# Shaping a minibinder against a DUF3783 protein

A lone tryptophan, the only one in the target, sits on a loop beside a site built from a short strand and the helices around it. The target is a DUF3783 domain-containing protein from Lachnospiraceae, and the binder has 63 residues.

Target sequence: MRETVLLINFQDAKQLREIKMILLSLKIKMKTIEKKDYLQTIGCLAGMKDMEETQEIYEGEELEKEMMIFSNLRESQLEQILYRIRRNGVRKVDYKAILTDTNKDWNILQLYEELASEHEKMKKNNVQQ

Starting binder: MTAEERREALERARWNGARLRLVPDPGRDRYLVYLIRPDPSGNTRIVFDLTEEEVERLLEAAR

Co-folded model of the target and the binder:
Amino acid sequence: MRETVLLINFQDAKQLREIKMILLSLKIKMKTIEKKDYLQTIGCLAGMKDMEETQEIYEGEELEKEMMIFSNLRESQLEQILYRIRRNGVRKVDYKAILTDTNKDWNILQLYEELASEHEKMKKNNVQQ
Amino acid sequence: MTAEERREALERARWNGARLRLVPDPGRDRYLVYLIRPDPSGNTRIVFDLTEEEVERLLEAAR
Repeated sequence: MRETVLLINFQDAKQLREIKMILLSLKIKMKTIEKKDYLQTIGCLAGMKDMEETQEIYEGEELEKEMMIFSNLRESQLEQILYRIRRNGVRKVDYKAILTDTNKDWNILQLYEELASEHEKMKKNNVQQ
Repeated sequence: MTAEERREALERARWNGARLRLVPDPGRDRYLVYLIRPDPSGNTRIVFDLTEEEVERLLEAAR
């Protein structure tokens, strides 16, 4: 499995371009995920073998926030990505997750809802703004 | 509290049933905190990029 970052719903073109430049400099593969594919399993989107594709097309509303999914990265690679985003003044990406044996079978909407839920809990408990 | 003691305290704590793991980044003012939610089908890992102040508040809120 090749190190890969999935990029979801980046509507800020400057932010997206800056993140792509960072990933290129670190030689990490990136894939921009289109809305029509939000019902596919995340494992399939990341290029995992033996994942079935669905024929369902997502036609609902776009997500409110951008999201990054990290597949097969070393911890040091993840740290470098996030460090360079901050060092270069790139607008922060709040929703971030690592691809696991659990969430590889989820679709984008399911993971997004999990991220939104956990971030809301952090806000309610005054951990973050 | 030392960075190691903070890491160990977070790993003992539970955030609504989920485990936490801190990865300190020496020389920087940010920490990676993984929220690890074990369930019968496996683990989910959500990544928070927190300041030291936010980590302290997380410790106070977690059990």

All structures and outcomes here are computed rather than measured, so real binding may differ. Each step alters the reference, meaning the best design so far. Changed residues always belong to the binder.

## 1. Leu50Phe and Glu54Lys

Binder Leu50, on the third strand, and Glu54, on the second helix, both rest against target Gln128. Our model suggests that changing them greatly hinders recognition of the target. Phe50 shifts to target Met122 and Lys54 to Asn126, while binder Trp15 loses its hydrogen bond to target Glu118. Added bulk or reversed charge may disturb the fit.

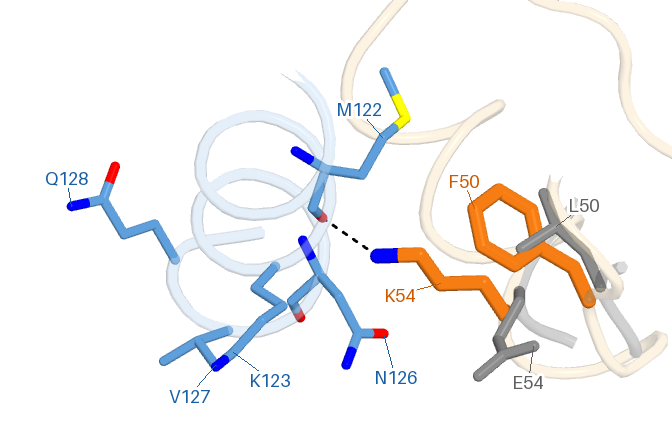
Leu50Phe and Glu54Lys near target Met122, Asn126 and Gln128, with old side chains gray, new ones orange and target residues blue. In every panel, a dashed line is a polar contact in that particular model; only those that persist from model to model count as bonds in the text.

## 2. Arg30Ser and Val47Asp

Loop residue Arg30 touches target Arg86 despite their like charges. Val47, on the third strand, pairs backbones with target Lys96 and packs against Leu78 and Ile98. Applied to the reference, these changes strongly disfavor predicted binding. No reliable complex emerges, plausibly because burying aspartate among hydrophobic side chains is costly.

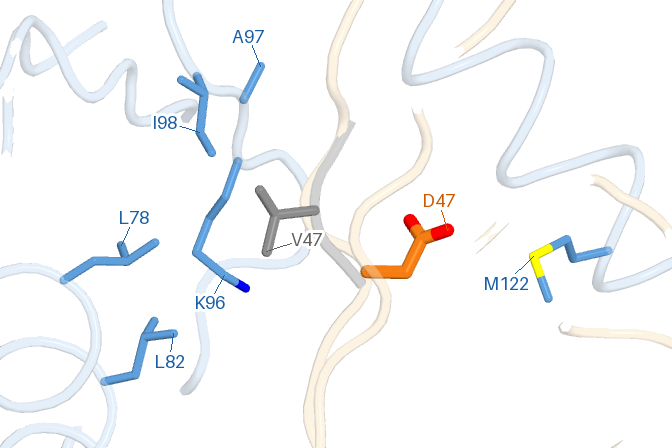
Val47Asp beside target Leu78, Lys96 and Ile98.

## 3. Asn43Tyr and Ile46Thr

On the third strand, Asn43 makes backbone hydrogen bonds to target Thr100 and Thr102, while Ile46 contacts Glu114, Leu115 and Glu118. Following these changes, the modelled complex shows severely impaired binding. Tyr43 only grazes Thr100, and Thr46 keeps Leu115 and hydrogen-bonds to Glu118. That polar bond may not repay the lost hydrophobic surface.

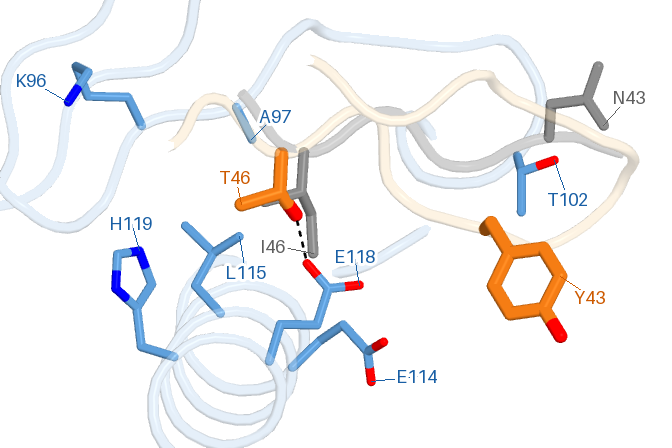
Asn43Tyr and Ile46Thr with target Thr102, Leu115 and Glu118.

## 4. Leu32Met and Val47Thr

Leu32, on the second strand, leans on target Glu79, and Val47 sits against Leu78 and Ile98. The changes leave a much weaker predicted binder, with no dependable placement on the target. Threonine has valine's shape but carries a hydroxyl, so this may again reflect polarity at position 47, although Met32 could contribute.

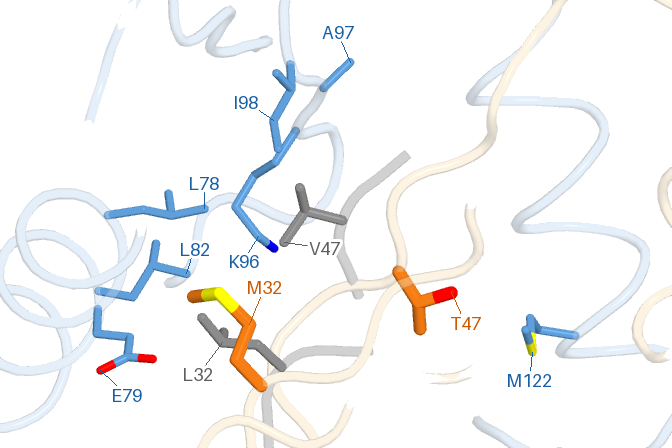
Leu32Met and Val47Thr, superimposed on the earlier pose, near target Leu78, Glu79 and Ile98.

## 5. Phe48Glu and Glu54Ser

Phe48, on the third strand, lies against Glu118, His119 and Met122 of a target helix, and Glu54 touches Gln128. The short version: likely far worse binding. The model cannot settle on a complex. Glu48 removes an aromatic surface and brings negative charge toward target Glu118, a reasonable suspect.

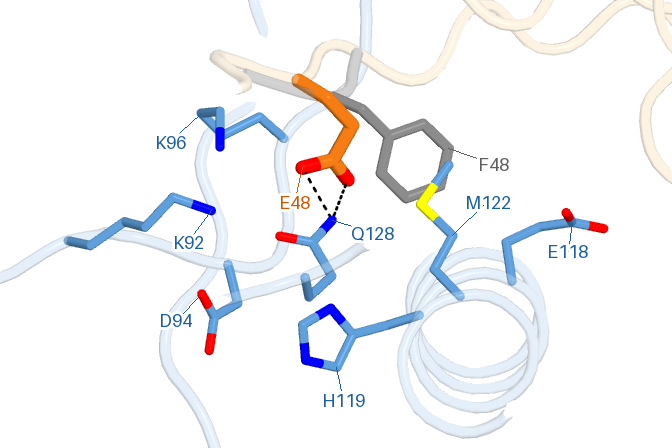
Phe48Glu beside target Glu118, His119 and Met122.

## 6. Ile46His and Arg57Asn

Ile46 packs against target Leu115 and nearby glutamates. Arg57, on the second helix, hydrogen-bonds to the backbone of target Asn126 and Val127. Swapped into the reference, the changes sharply impair predicted binding, and the pose becomes uncertain. Histidine, like threonine, may be too polar at position 46, and asparagine lacks arginine's reach.

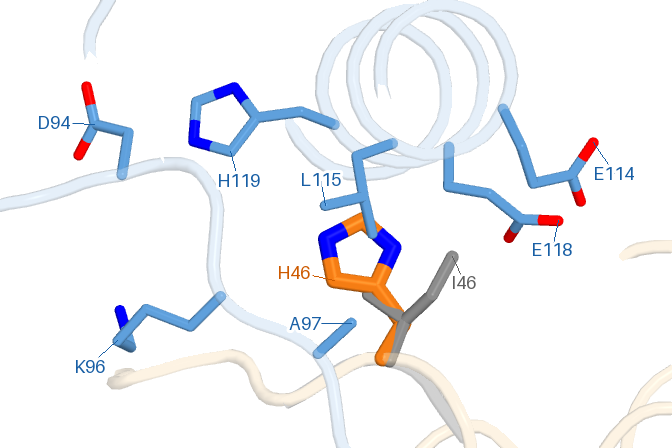
Ile46His near target Glu114, Leu115 and Glu118.

## 7. Tyr34Val and Ala61Lys

Tyr34, on the second strand, hydrogen-bonds to target Glu75 and covers Leu78 and Ile98. Helical Ala61 only brushes target Asn125 and Val127. Our model suggests that the pair greatly hinders recognition, giving no trustworthy arrangement. Valine probably cannot replace the ring and its hydroxyl, and lysine may crowd the other site.

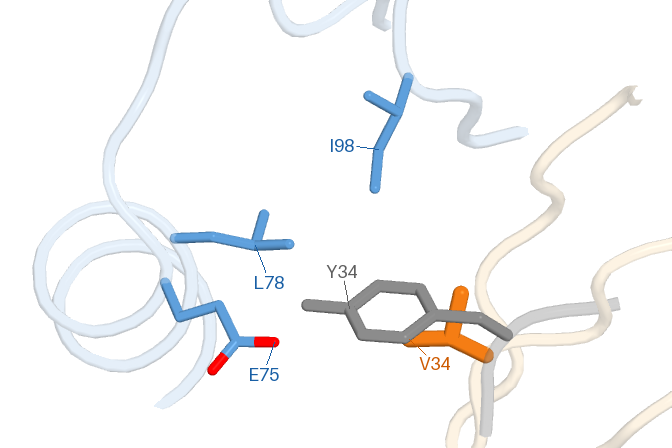
Tyr34Val with target Glu75, Leu78 and Ile98.

## 8. Leu32Ile and Leu35Val

On the second strand, Leu32 touches target Glu79 and Leu35 touches Glu118. Applied to the reference, these conservative changes disfavor predicted binding. Ile32 adds contact with target Leu82, but Val35 hardly reaches Glu118, and the salt bridges from binder Asp29 to Arg86 and binder Arg37 to Glu114 disappear. Shortening residue 35 may loosen the fit.

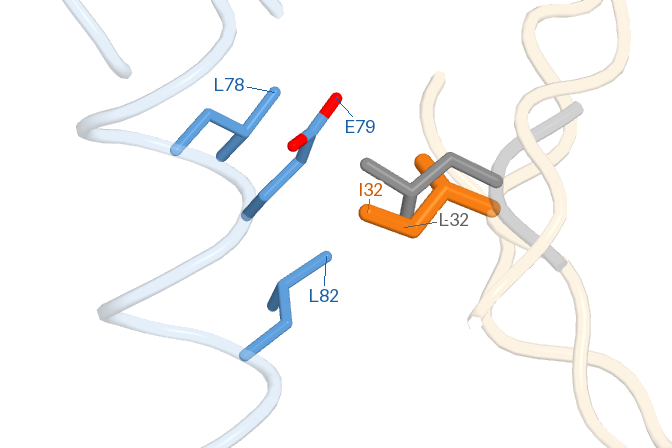
Leu32Ile beside target Leu78, Glu79 and Leu82.

## 9. Arg28Asp and Arg45Lys

Loop residue Arg28 rests on target Tyr83. Arg45, on the third strand, pairs backbones with target Ile98 and packs against it and Thr100. Following these changes, the modelled complex shows greatly impaired binding. Lys45 preserves those contacts, while Asp28 forms a salt bridge to target Arg86 and binder Asp29 loses its own. Rearrangement of this loop seems the likelier cause.

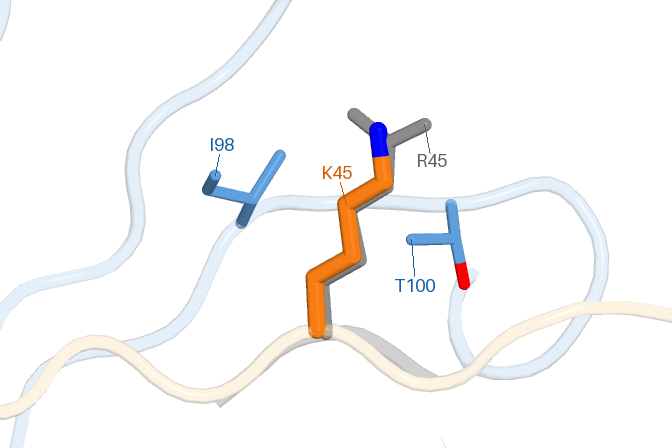
Arg45Lys next to target Ile98 and Thr100.

## 10. Trp15Phe and Pro24Asn

Both positions lie in loops. Trp15 hydrogen-bonds to target Glu118 and packs against Lys121, Met122 and Asn125, whereas Pro24 has no steady partner. The changes leave a much stronger predicted binder, which becomes the reference.

Phe15 keeps the packing without the hydrogen bond. Asn24 hydrogen-bonds to target Glu79, and binder Arg28 gains a salt bridge to the same glutamate. Unlike proline, asparagine can donate hydrogen bonds, which may help anchor the loop, but the two changes share the credit.

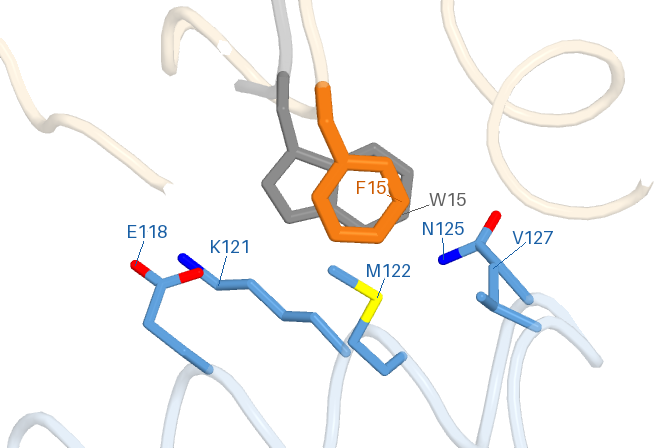
Trp15Phe against target Glu118, Lys121, Met122 and Asn125.

## 11. Asp49Asn and Glu54Met

In the new reference, third-strand Asp49 touches target Leu82 and forms a salt bridge with Arg86, and Glu54 still meets Gln128. The short version: likely much worse binding. Asn49 holds Arg86 by only a hydrogen bond, Met54 stays on Gln128, and binder Asn24 lets go of Glu79. Losing negative charge beside target Arg86 may be costly.

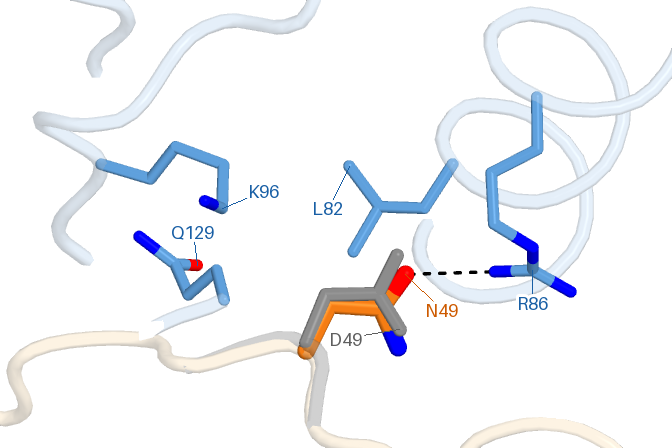
Asp49Asn near target Leu82, Arg86 and Lys96.

## 12. Ser41Gln and Thr44Leu

Loop residue Ser41 hydrogen-bonds to target Thr102, and Thr44, on the third strand, touches Thr102 and the tryptophan, Trp106. Swapped in, the changes do not appreciably alter predicted binding, so the reference stays. Gln41 makes a backbone hydrogen bond to Trp106, and Leu44 contacts Trp106, Glu114 and Glu118. Losses elsewhere, including binder Asn43's bond to Thr100, may offset these gains.

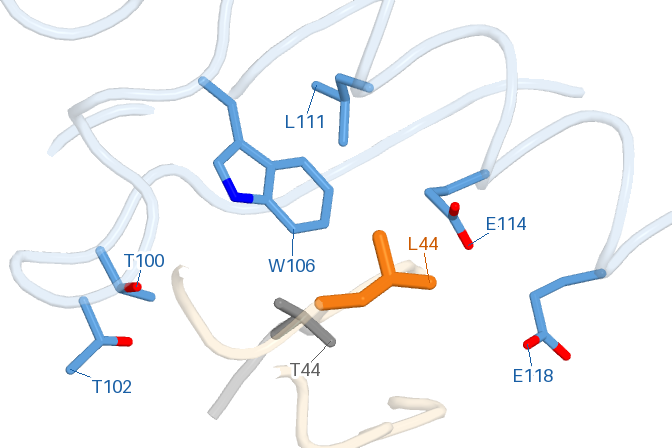
Thr44Leu among target Thr102, Trp106, Glu114 and Glu118.

## 13. Asn43Tyr and Asp49Glu

Asn43 makes backbone hydrogen bonds to target Thr100 and Thr102, and Asp49 pairs with Arg86. Our model suggests that these changes enhance recognition, and both carry forward.

Tyr43 keeps the backbone bonds this time. Glu49 forms salt bridges with both target Arg86 and Lys96 and also touches Lys92, so its extra methylene plausibly carries the charge further into this basic patch. Tyrosine is evidently acceptable at position 43, which shifts suspicion in step 3 toward Thr46.

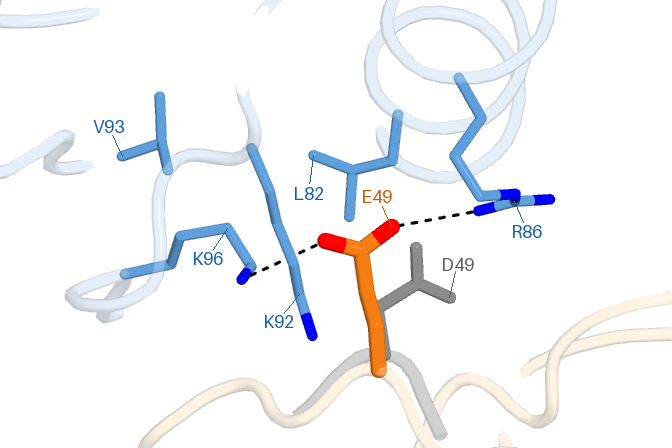
Asp49Glu with target Arg86, Lys92 and Lys96.

## 14. Glu54Tyr and Leu58Lys

On the second helix, Glu54 now hydrogen-bonds to target Gln128, and Leu58 packs against Met122 and Val127. Applied to the reference, the changes heavily disfavor predicted binding, and no credible pose remains. Lysine would put charge into a hydrophobic contact, while tyrosine removes the carboxylate at position 54.

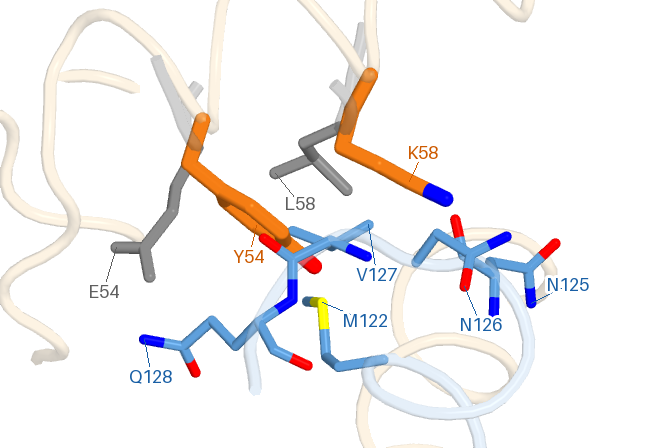
Glu54Tyr and Leu58Lys, overlaid on the earlier pose, near target Met122, Val127 and Gln128.

## 15. Gly27Glu and Glu54Gln

Loop residue Gly27 has no lasting target contact, and Glu54 bonds to target Gln128. Following these changes, the modelled complex shows severely impaired binding and an unreliable pose. The contacts do not explain so large an effect. The loop may need glycine's flexibility, or position 54 may need its charge.

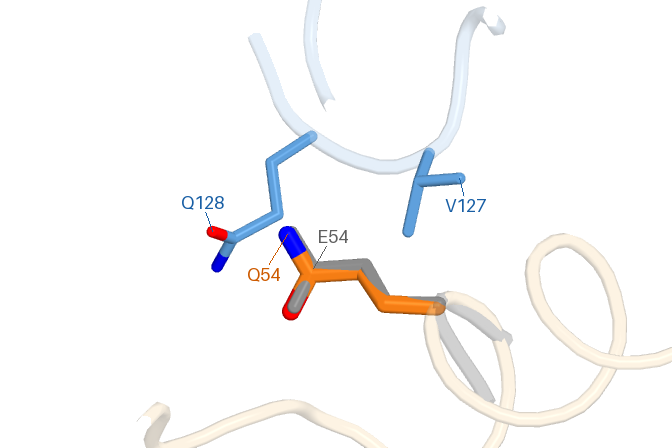
Glu54Gln, placed on the earlier pose, beside target Val127 and Gln128.

## 16. Arg30Val and Ser41Glu

In the binder's loops, Arg30 lies against target Arg86, and Ser41 hydrogen-bonds to Thr102. The changes leave a weaker predicted binder. Val30 keeps the packing without the like charge, but Glu41 scarcely touches Thr102, and binder Glu49 and Leu50 lose Gln128. Relieving an apparent repulsion is not enough here, and either change could be responsible.

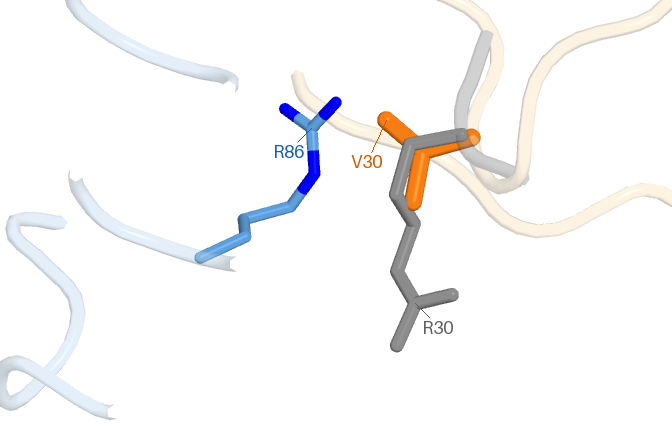
Arg30Val beside target Arg86.

## 17. Val23Gly and Arg45Lys

Loop residue Val23 packs against target Glu75, and Arg45 pairs with and packs against Ile98. The short version: likely better binding, so this design becomes the reference.

Lys45 keeps Ile98 and gains a salt bridge to Glu75. Gly23 makes almost no contact, but binder Asn24 now bonds to Glu79 through the backbone, and Asp25 pairs with target Arg86. Lys45 gained no such bridge in step 9, so removing valine may open access to Glu75 and let the loop resettle.

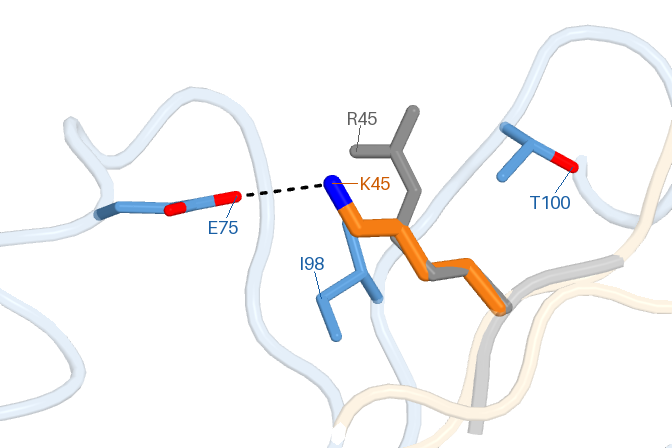
Arg45Lys with target Glu75, Ile98 and Thr100.

## 18. Asn24Tyr and Arg57Glu

Asn24 makes a backbone hydrogen bond to target Glu79, and Arg57 bonds to the backbone of Asn126 and Val127. Swapped into the reference, the changes badly impair predicted binding, leaving no convincing complex. Glutamate cannot donate hydrogen bonds to backbone carbonyls as arginine can, and tyrosine may crowd the loop.

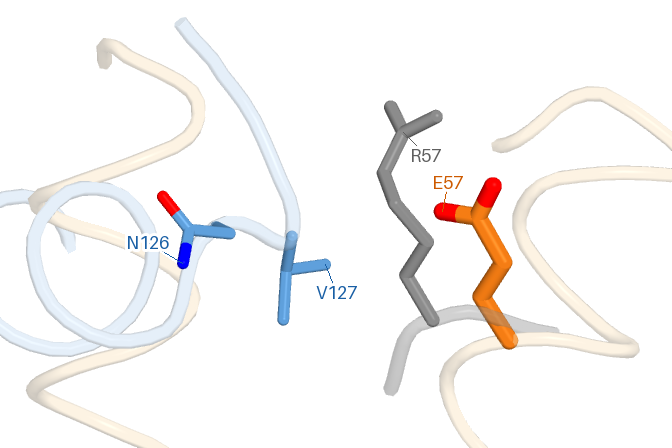
Arg57Glu, superimposed on the earlier pose, near target Asn126 and Val127.

## What this target wants

The best design comes from step 17 and is predicted to bind far better than the start. It carries Trp15Phe, Val23Gly, Pro24Asn, Asn43Tyr, Arg45Lys and Asp49Glu.

Final binder: MTAEERREALERARFNGARLRLGNDPGRDRYLVYLIRPDPSGYTKIVFELTEEEVERLLEAAR

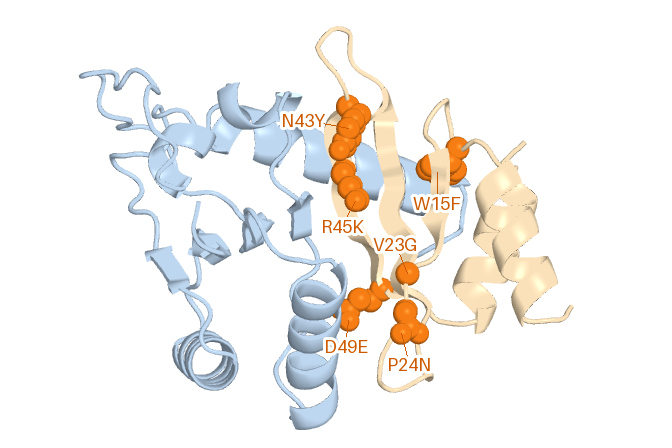
The final complex, with the target pale blue, the binder pale orange and side chains that differ from the start as orange spheres.

Because changes came in pairs, preferences at single positions are inferences. The predictions favor a binder strand that pairs, through positions 45 and 47, with target Ile98 and Lys96. Hydrophobic side chains support this pairing: binder Ile46 against Leu115, Val47 near Leu82, and Tyr34 over Leu78 and Ile98. Binder Phe15, Phe48 and Leu58 gather around target Met122.

Around this core, the predictions favor matched polar groups with enough reach: binder Glu49 toward Arg86 and Lys96, Lys45 toward Glu75 with glycine at 23, Asn24 at Glu79, and Arg57 on the backbone of Asn126 and Val127. Positions 41 and 44, near target Trp106, allow some variation.

The predictions argue against polar or charged replacements at binder positions 46, 47, 48 and 58, against shrinking Tyr34 or Leu35, and against neutralizing position 49. They also favor keeping Glu54 and Arg57, since every design that replaces either fares far worse in the model.